Engineer: The target is a MerR family transcriptional regulator from Arachidicoccus, possibly just one domain of it: MEANNNNSIETIPVTNLCIHYKIETAFFERLESFGLINLIHQDQTPAIAVESIKEIERWIHLHYDLNINMEGLDAIAHILRRMELLQSELAKAKSRLRSMEGL

The starting antibody Fv, with its heavy (H:) and light (L:) chains each numbered sequentially, is: VH: QVQLLESGGKLVKPGGSLRLSCAASGFTSRYPIEIWIRQAPGKGLEWISYIKNPGDTKIYADSLMGRFTISRDNAKNSLYLQMNSLRTEDTAVYYCARRGNPYYLGTSPRDLEDHWGQGTLVTVSS VL: DIVMTQSPLSLPVTPGEPASISCRSSQSLDDGIRPIELEWYLQKPGQSPQLLIYLVLLQASGVPDRFSGSGSGTDFTLKISRVEAEDAGVYYCMQGLNGRYTFGGGTKVEIK

Analyst: All structures and effects on binding here are computed predictions rather than measurements.

Engineer: H:Y104 in CDR-H3 packs against target L36, I37 and N38 and hydrogen-bonds to the N38 backbone. L:P35 in CDR-L1 lies against target R81, R82 and L85. Does H:Y104→W with L:P35→M improve or worsen binding?

Analyst: It is predicted to worsen it greatly, and no reliable pose emerges. Tryptophan may crowd the target loop, or losing proline may loosen CDR-L1. The starting design remains the template.

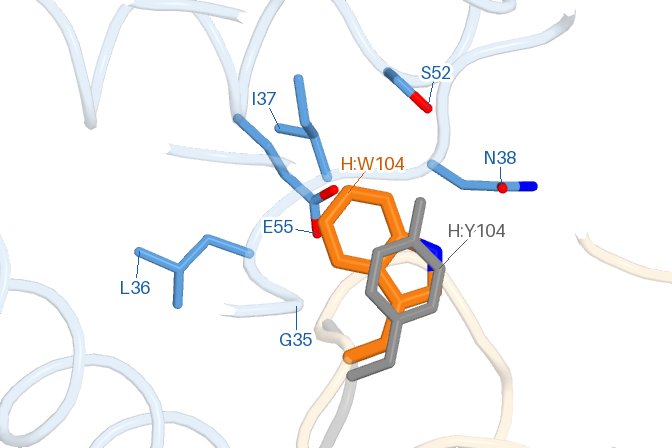
H:Y104→W beside target G35 to N38, with old side chains gray, new ones orange and target residues blue. Here and below, any dashes link polar atoms that lie close in one sampled model; the discussion ignores those that don't recur across predictions.

Engineer: In CDR-L2, L:L55 touches target R81 and L85, and L:L57 touches E89. Does combining L:L55→W and L:L57→M with H:Y104→D bind more or less avidly than the template?

Analyst: Far less avidly, by prediction, again without a dependable pose. Both failed variants replace H:Y104, which suggests tyrosine suits that loop, though neither isolates it.

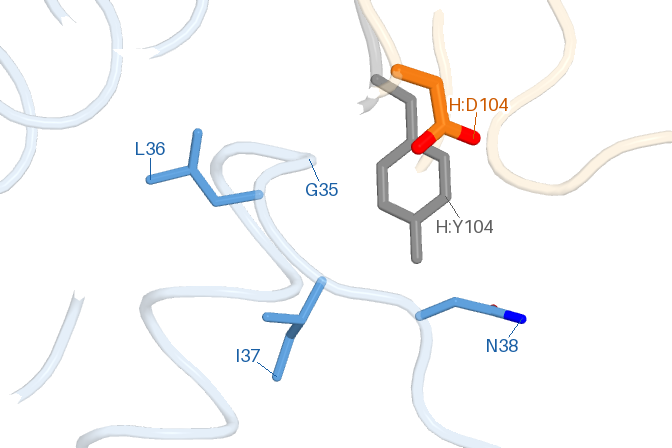
H:Y104→D beside target G35, L36, I37 and N38.

Engineer: Neither H:T107 nor H:P109 in CDR-H3 holds a steady target contact. Is H:T107→P with H:P109→S bad news for binding?

Analyst: No, predicted binding rises, and this becomes the template. H:P107 packs against target E51 and H:L105 gains W59, while H:S109 has no stable partner. Moving the proline may set the loop in a better-fitting shape.

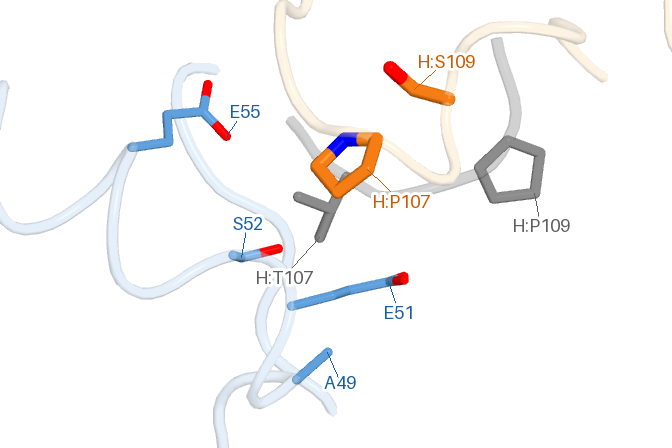
H:T107→P and H:P109→S near target E51, S52 and E55.

Engineer: What do L:P35→E and L:L57→I do to complex formation? The proline rests on target R81, R82 and L85, the leucine on E89.

Analyst: Complex formation is predicted to be strongly disfavoured. L:E35 hydrogen-bonds to target H78 and keeps R81 and L85, but loses R82. L:I57 adds L85, while H:Y104 loses L36 and bonds to S52. Glutamate forms no salt bridge despite the nearby arginines, so proline's shape may matter more than charge.

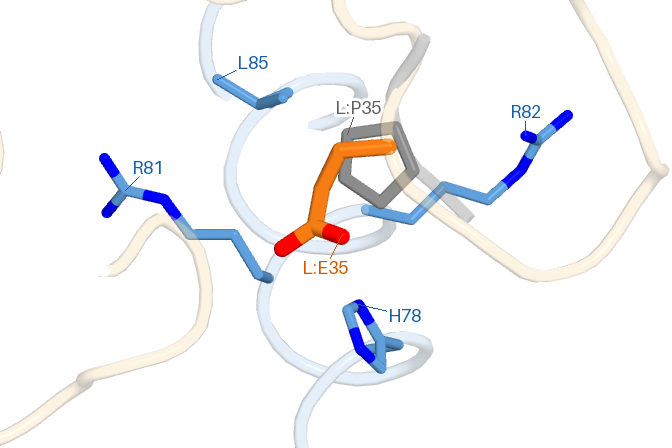
L:P35→E among target H78, R81, R82 and L85.

Engineer: H:T28 in CDR-H1 shares a backbone hydrogen bond with target H41, H:Y103 packs against H78 and R81, and H:S108 grazes E51. If I skip H:T28→N with H:Y103→R and H:S108→H, do I miss a better binder?

Analyst: No, predicted binding declines. H:R103 forms a salt bridge with target D74 and bonds to H78, and H:H108 bonds to E51. But the H41 bond, the packing of position 103 on R81 and H:N101's bond to the G35 backbone disappear. Those losses apparently outweigh the new polar contacts.

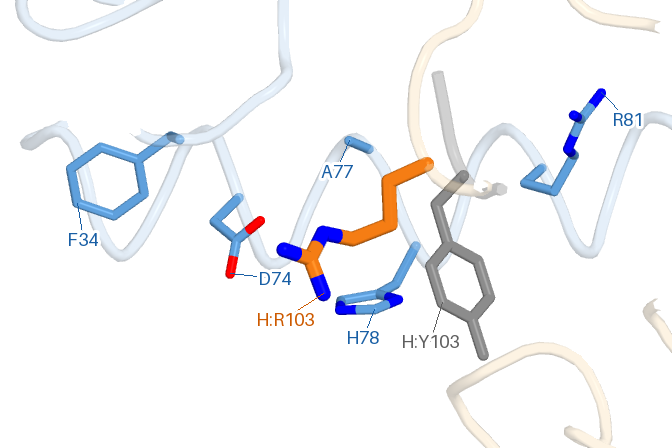
H:Y103→R near target D74, H78 and R81.

Engineer: L:I33 in CDR-L1 touches target I79, and L:L55 lies against R81 and L85. Does L:I33→H with L:L55→R leave binding intact?

Analyst: No, it is predicted to impair binding severely, with no trustworthy pose. Both mutations make hydrophobic contacts polar, and the arginine might also repel target R81.

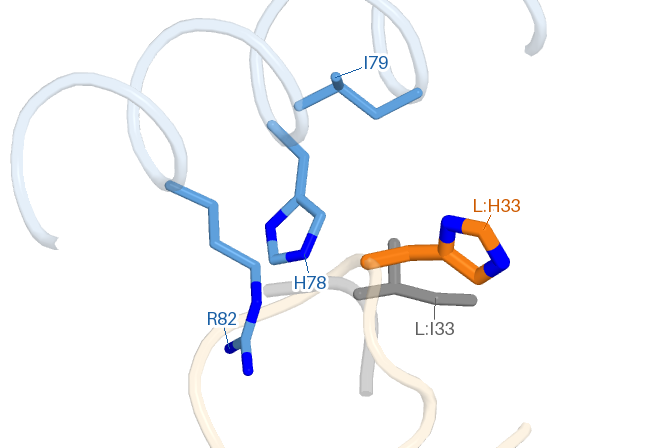
L:I33→H beside target H78, I79 and R82.

Engineer: H:N53 in CDR-H2 touches target S33, while H:L112 in CDR-H3 has no steady contact. Is binding better or worse with H:N53→P and H:L112→F?

Analyst: Neither; the prediction looks neutral, so the template stays. H:P53 still touches S33 and H:F112 finds no lasting partner, so the interface seems to ask little of either side chain here.

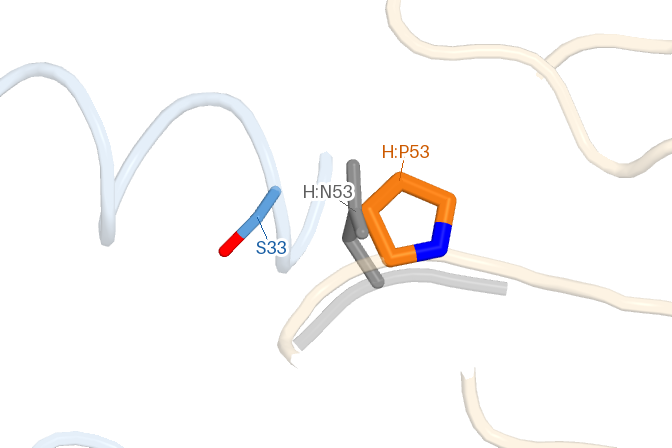
H:N53→P beside target S33.

Engineer: H:R30 forms a salt bridge with target E32 and touches H41. H:G106 began with a backbone bond to E55. L:R34 packs against H78 and bonds through its backbone to R82. How avidly does a variant with H:R30→Y, H:G106→K and L:R34→L bind?

Analyst: Much less avidly than the template, the prediction says, and no pose is credible. Losing the arginines or giving glycine a long side chain could each be responsible.

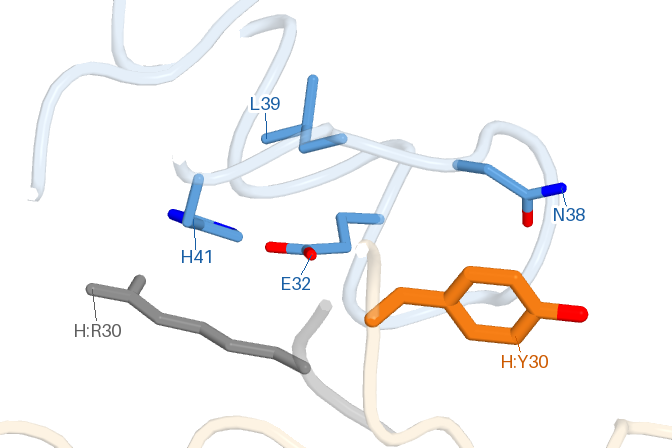
H:R30→Y near target E32 and H41.

Engineer: H:P107 touches target E51, L:G32 skims R82, and L:I33 contacts I79. Do H:P107→T, L:G32→L and L:I33→F together spell trouble?

Analyst: Yes, predicted binding suffers. H:T107 loses E51, and L:L32 still only skims R82. L:F33 keeps I79, and it and L:D31 gain backbone bonds to R82, but L:D30 loses its salt bridge there. Undoing the proline or rearranging CDR-L1 could explain the decline.

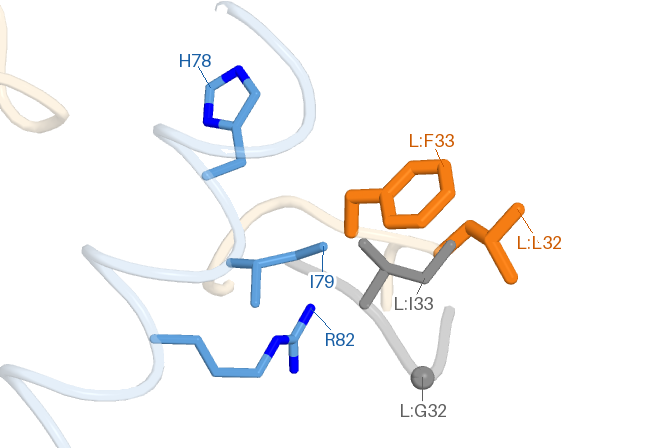
L:I33→F and L:G32→L near target H78, I79 and R82.

Engineer: H:S29 in CDR-H1 only brushes target L39, and H:P54 in CDR-H2 rests on F34. What is the forecast for the complex with H:S29→Y and H:P54→A?

Analyst: Its formation is predicted to be favoured, making this the template. H:Y29 packs against target M1, N38, L39 and I40. H:A54 touches S33 and F34 and makes a backbone-to-backbone bond with S33. The ring plausibly covers unused surface, while alanine supplies the backbone NH that proline lacks. The gain comes despite losing H:R30's salt bridge to E32.

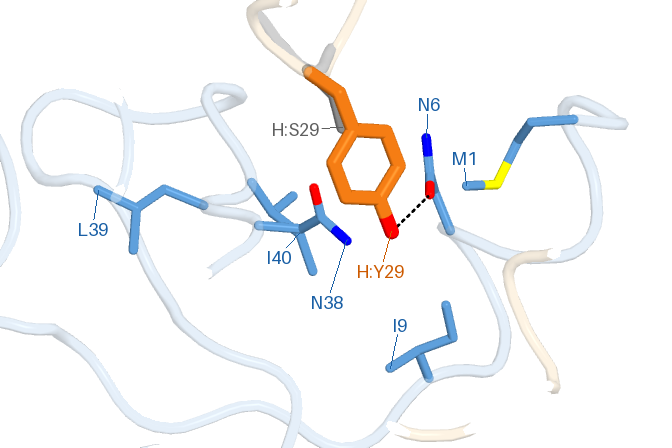
H:S29→Y beside target M1, N38, L39 and I40.

Engineer: H:P32 in CDR-H1 sits against target G35, and H:Y103 against H78 and R81. Would dropping H:P32→T with H:Y103→Q cost me a better binder?

Analyst: No, predicted binding falls steeply and the pose shifts. H:Q103 bonds to target D74 and the F34 backbone and touches A77 and H78, but leaves R81. H:T32 loses G35, and H:N101 loses its bond there. As with arginine at 103, polar contacts seem a poor substitute for the ring, though other mutations accompany both.

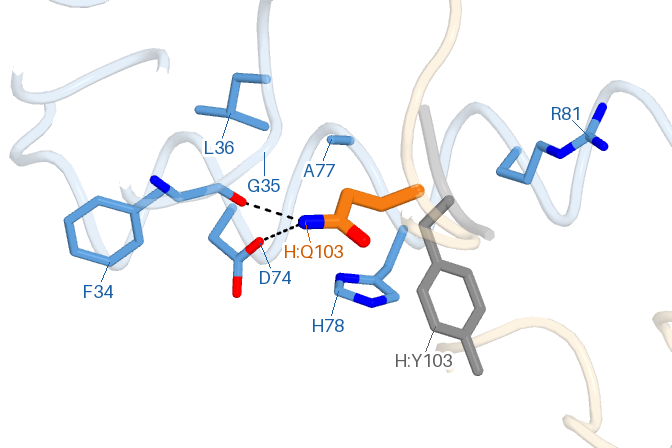
H:Y103→Q near target F34, D74, A77, H78 and R81.

Engineer: H:T28 has its backbone bond to target H41 and touches Q42. H:N101 in CDR-H3 packs against G35 and bonds to its backbone. Does binding survive H:T28→I with H:N101→D?

Analyst: It is predicted to be badly impaired. Both hydrogen bonds vanish, leaving only glancing contacts. Aspartate cannot donate a side-chain hydrogen bond as asparagine does, which may explain the loss at G35.

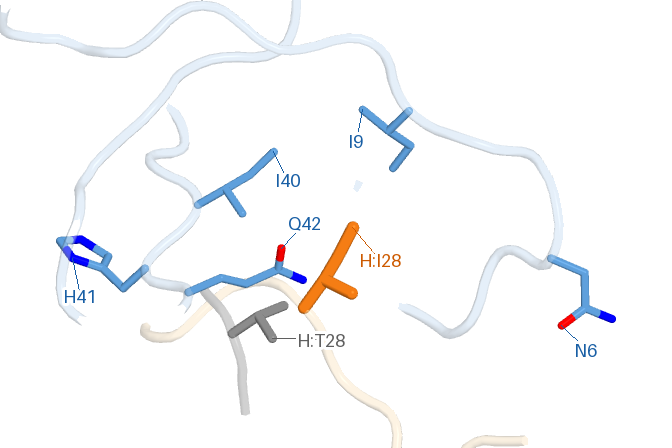
H:T28→I near target I40, H41 and Q42.

Engineer: H:A54 bonds to target S33 and packs on it and F34, while H:G106 now just grazes E55. Do H:A54→I and H:G106→H help or hurt?

Analyst: They are predicted to hurt greatly. H:I54 touches target E32 and S33 but loses F34 and the backbone bond. H:H106 reaches I37, N38 and S52, yet H:Y104 loses N38, H:L105 loses W59, and H:N101's bond moves from G35 to F34. The added bulk seems to displace its neighbours.

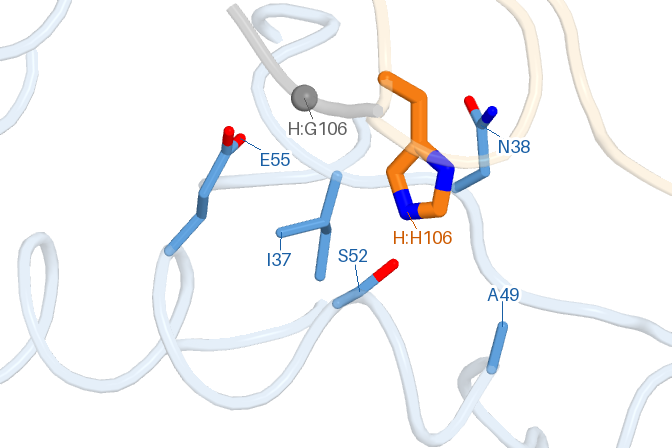
H:G106→H near target I37, N38 and S52.

Engineer: H:R30 lies against target E32 and H41, H:P32 against G35, and L:G32 marginally against R82. Is a variant with H:R30→N, H:P32→T and L:G32→D more or less avid?

Analyst: Less avid, as modelled. H:N30 keeps E32 and bonds to H41, and H:T32 keeps G35. L:D32 and L:D31 gain backbone bonds to R82, but L:D30's salt bridge and L:R34's backbone bond to it go. Both replacements of L:G32 coincide with losing that bridge, hinting that glycine helps shape CDR-L1.

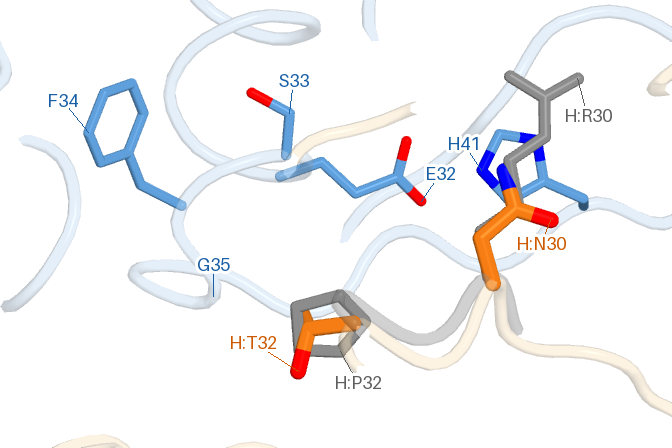
H:R30→N and H:P32→T near target E32, G35 and H41.

Engineer: H:N101 holds target G35, and L:L57 touches E89. Is H:N101→W with L:L57→K bad for binding?

Analyst: Yes, predicted binding suffers heavily. L:K57 forms a salt bridge with target E89, and H:R30 regains its own with E32. However, H:W101 leaves G35 for H78, H:P107 loses S52 and L:L55 loses L85. Like aspartate, tryptophan fails to keep the G35 bond, which seems to matter more than those bridges.

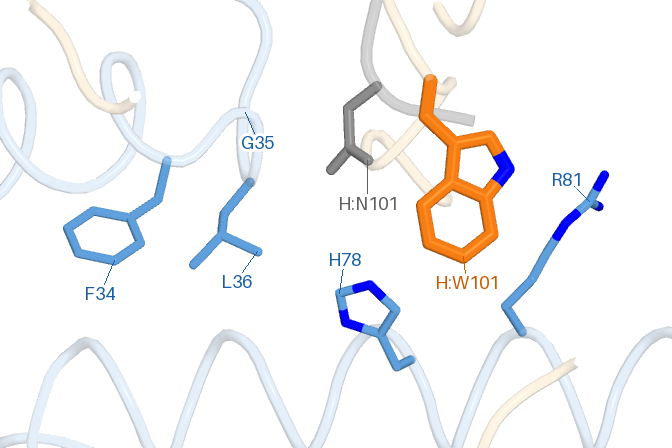
H:N101→W near target G35 and H78.

Engineer: H:Y29 covers target M1 and N38 to I40, H:P32 meets G35, and framework residue L:Y54 hydrogen-bonds to R81. How does the complex fare with H:Y29→F, H:P32→H and L:Y54→Q?

Analyst: It is predicted to be strongly disfavoured, with no convincing pose. Histidine may crowd G35, or glutamine may fall short of R81. The effect of removing H:Y29's hydroxyl cannot be separated from these.

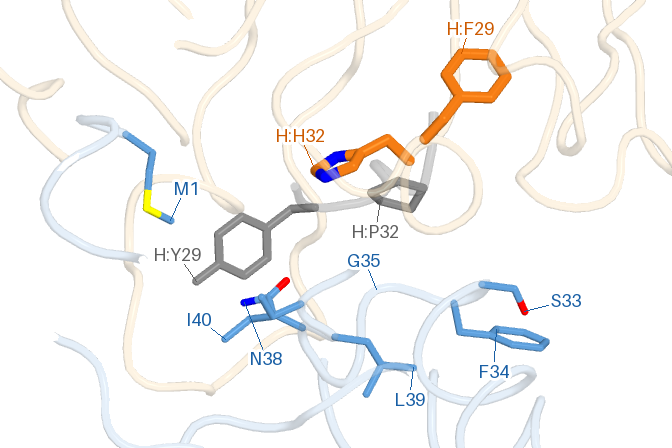
H:Y29→F and H:P32→H, laid onto the template's pose, near target G35, N38, L39 and I40.

Engineer: H:R110 and H:D111 in CDR-H3 have no steady contacts, and L:I33 touches target I79. If I leave out H:R110→T with H:D111→H and L:I33→F, am I missing a better binder?

Analyst: Yes, keep it as the template; it is predicted to bind better. H:T110 makes a backbone bond to target N38 and touches E51, H:H111 brushes N38 and R81, and H:L112 gains N38, though H:P107 loses S52. L:F33 spreads over A75, H78 and I79. Broader packing probably helps, but phenylalanine also appeared in a losing variant, so it cannot take the credit alone.

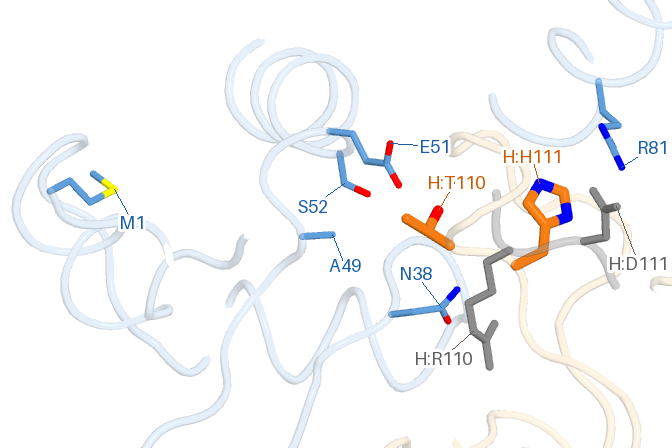
H:R110→T and H:D111→H near target N38, E51 and R81.

Engineer: Which design is best overall?

Analyst: That last one, predicted to bind far better than the start, with a confidently modelled interface. It carries H:S29→Y, H:P54→A, H:T107→P, H:P109→S, H:R110→T, H:D111→H and L:I33→F: VH: QVQLLESGGKLVKPGGSLRLSCAASGFTYRYPIEIWIRQAPGKGLEWISYIKNAGDTKIYADSLMGRFTISRDNAKNSLYLQMNSLRTEDTAVYYCARRGNPYYLGPSSTHLEDHWGQGTLVTVSS VL: DIVMTQSPLSLPVTPGEPASISCRSSQSLDDGFRPIELEWYLQKPGQSPQLLIYLVLLQASGVPDRFSGSGSGTDFTLKISRVEAEDAGVYYCMQGLNGRYTFGGGTKVEIK

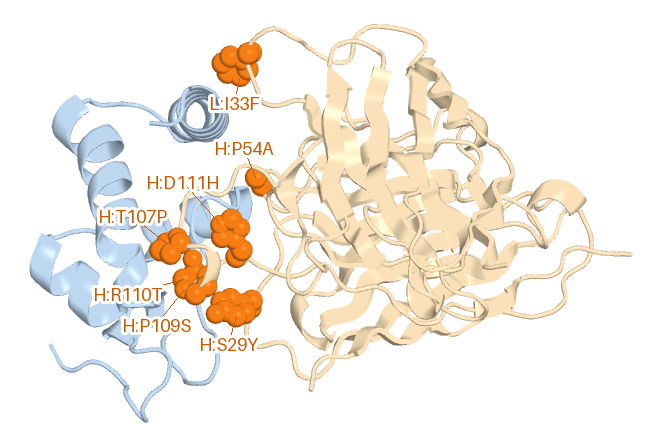
The final complex, with the target pale blue, the binder pale orange and side chains that differ from the start as orange spheres.

Engineer: What does this target want from a binder?

Analyst: Along the target's S33 to Q42 stretch, the predictions favour backbone hydrogen bonds and close packing. That means H:T28 at H41, small H:A54 at S33, H:N101's amide and compact H:P32 at G35, and tyrosines at H:29 and H:104 around N38. H:P107, H:S109 and H:T110 offer modest side chains to target E51.

On the helical surface from target A75 to E89, they favour rings and hydrophobic side chains: H:Y103, H:L105, L:F33, L:P35 and the leucines L:L55, L:L57 and L:L58. Polar support comes from L:D30 and L:R34 at R82, and L:Y54 and the H:P102 backbone at R81.

They disfavour bulk at H:54 and H:106, replacing L:G32, and trading packing or the G35 bond for new salt bridges. Every variant combines mutations, so these preferences remain inferences.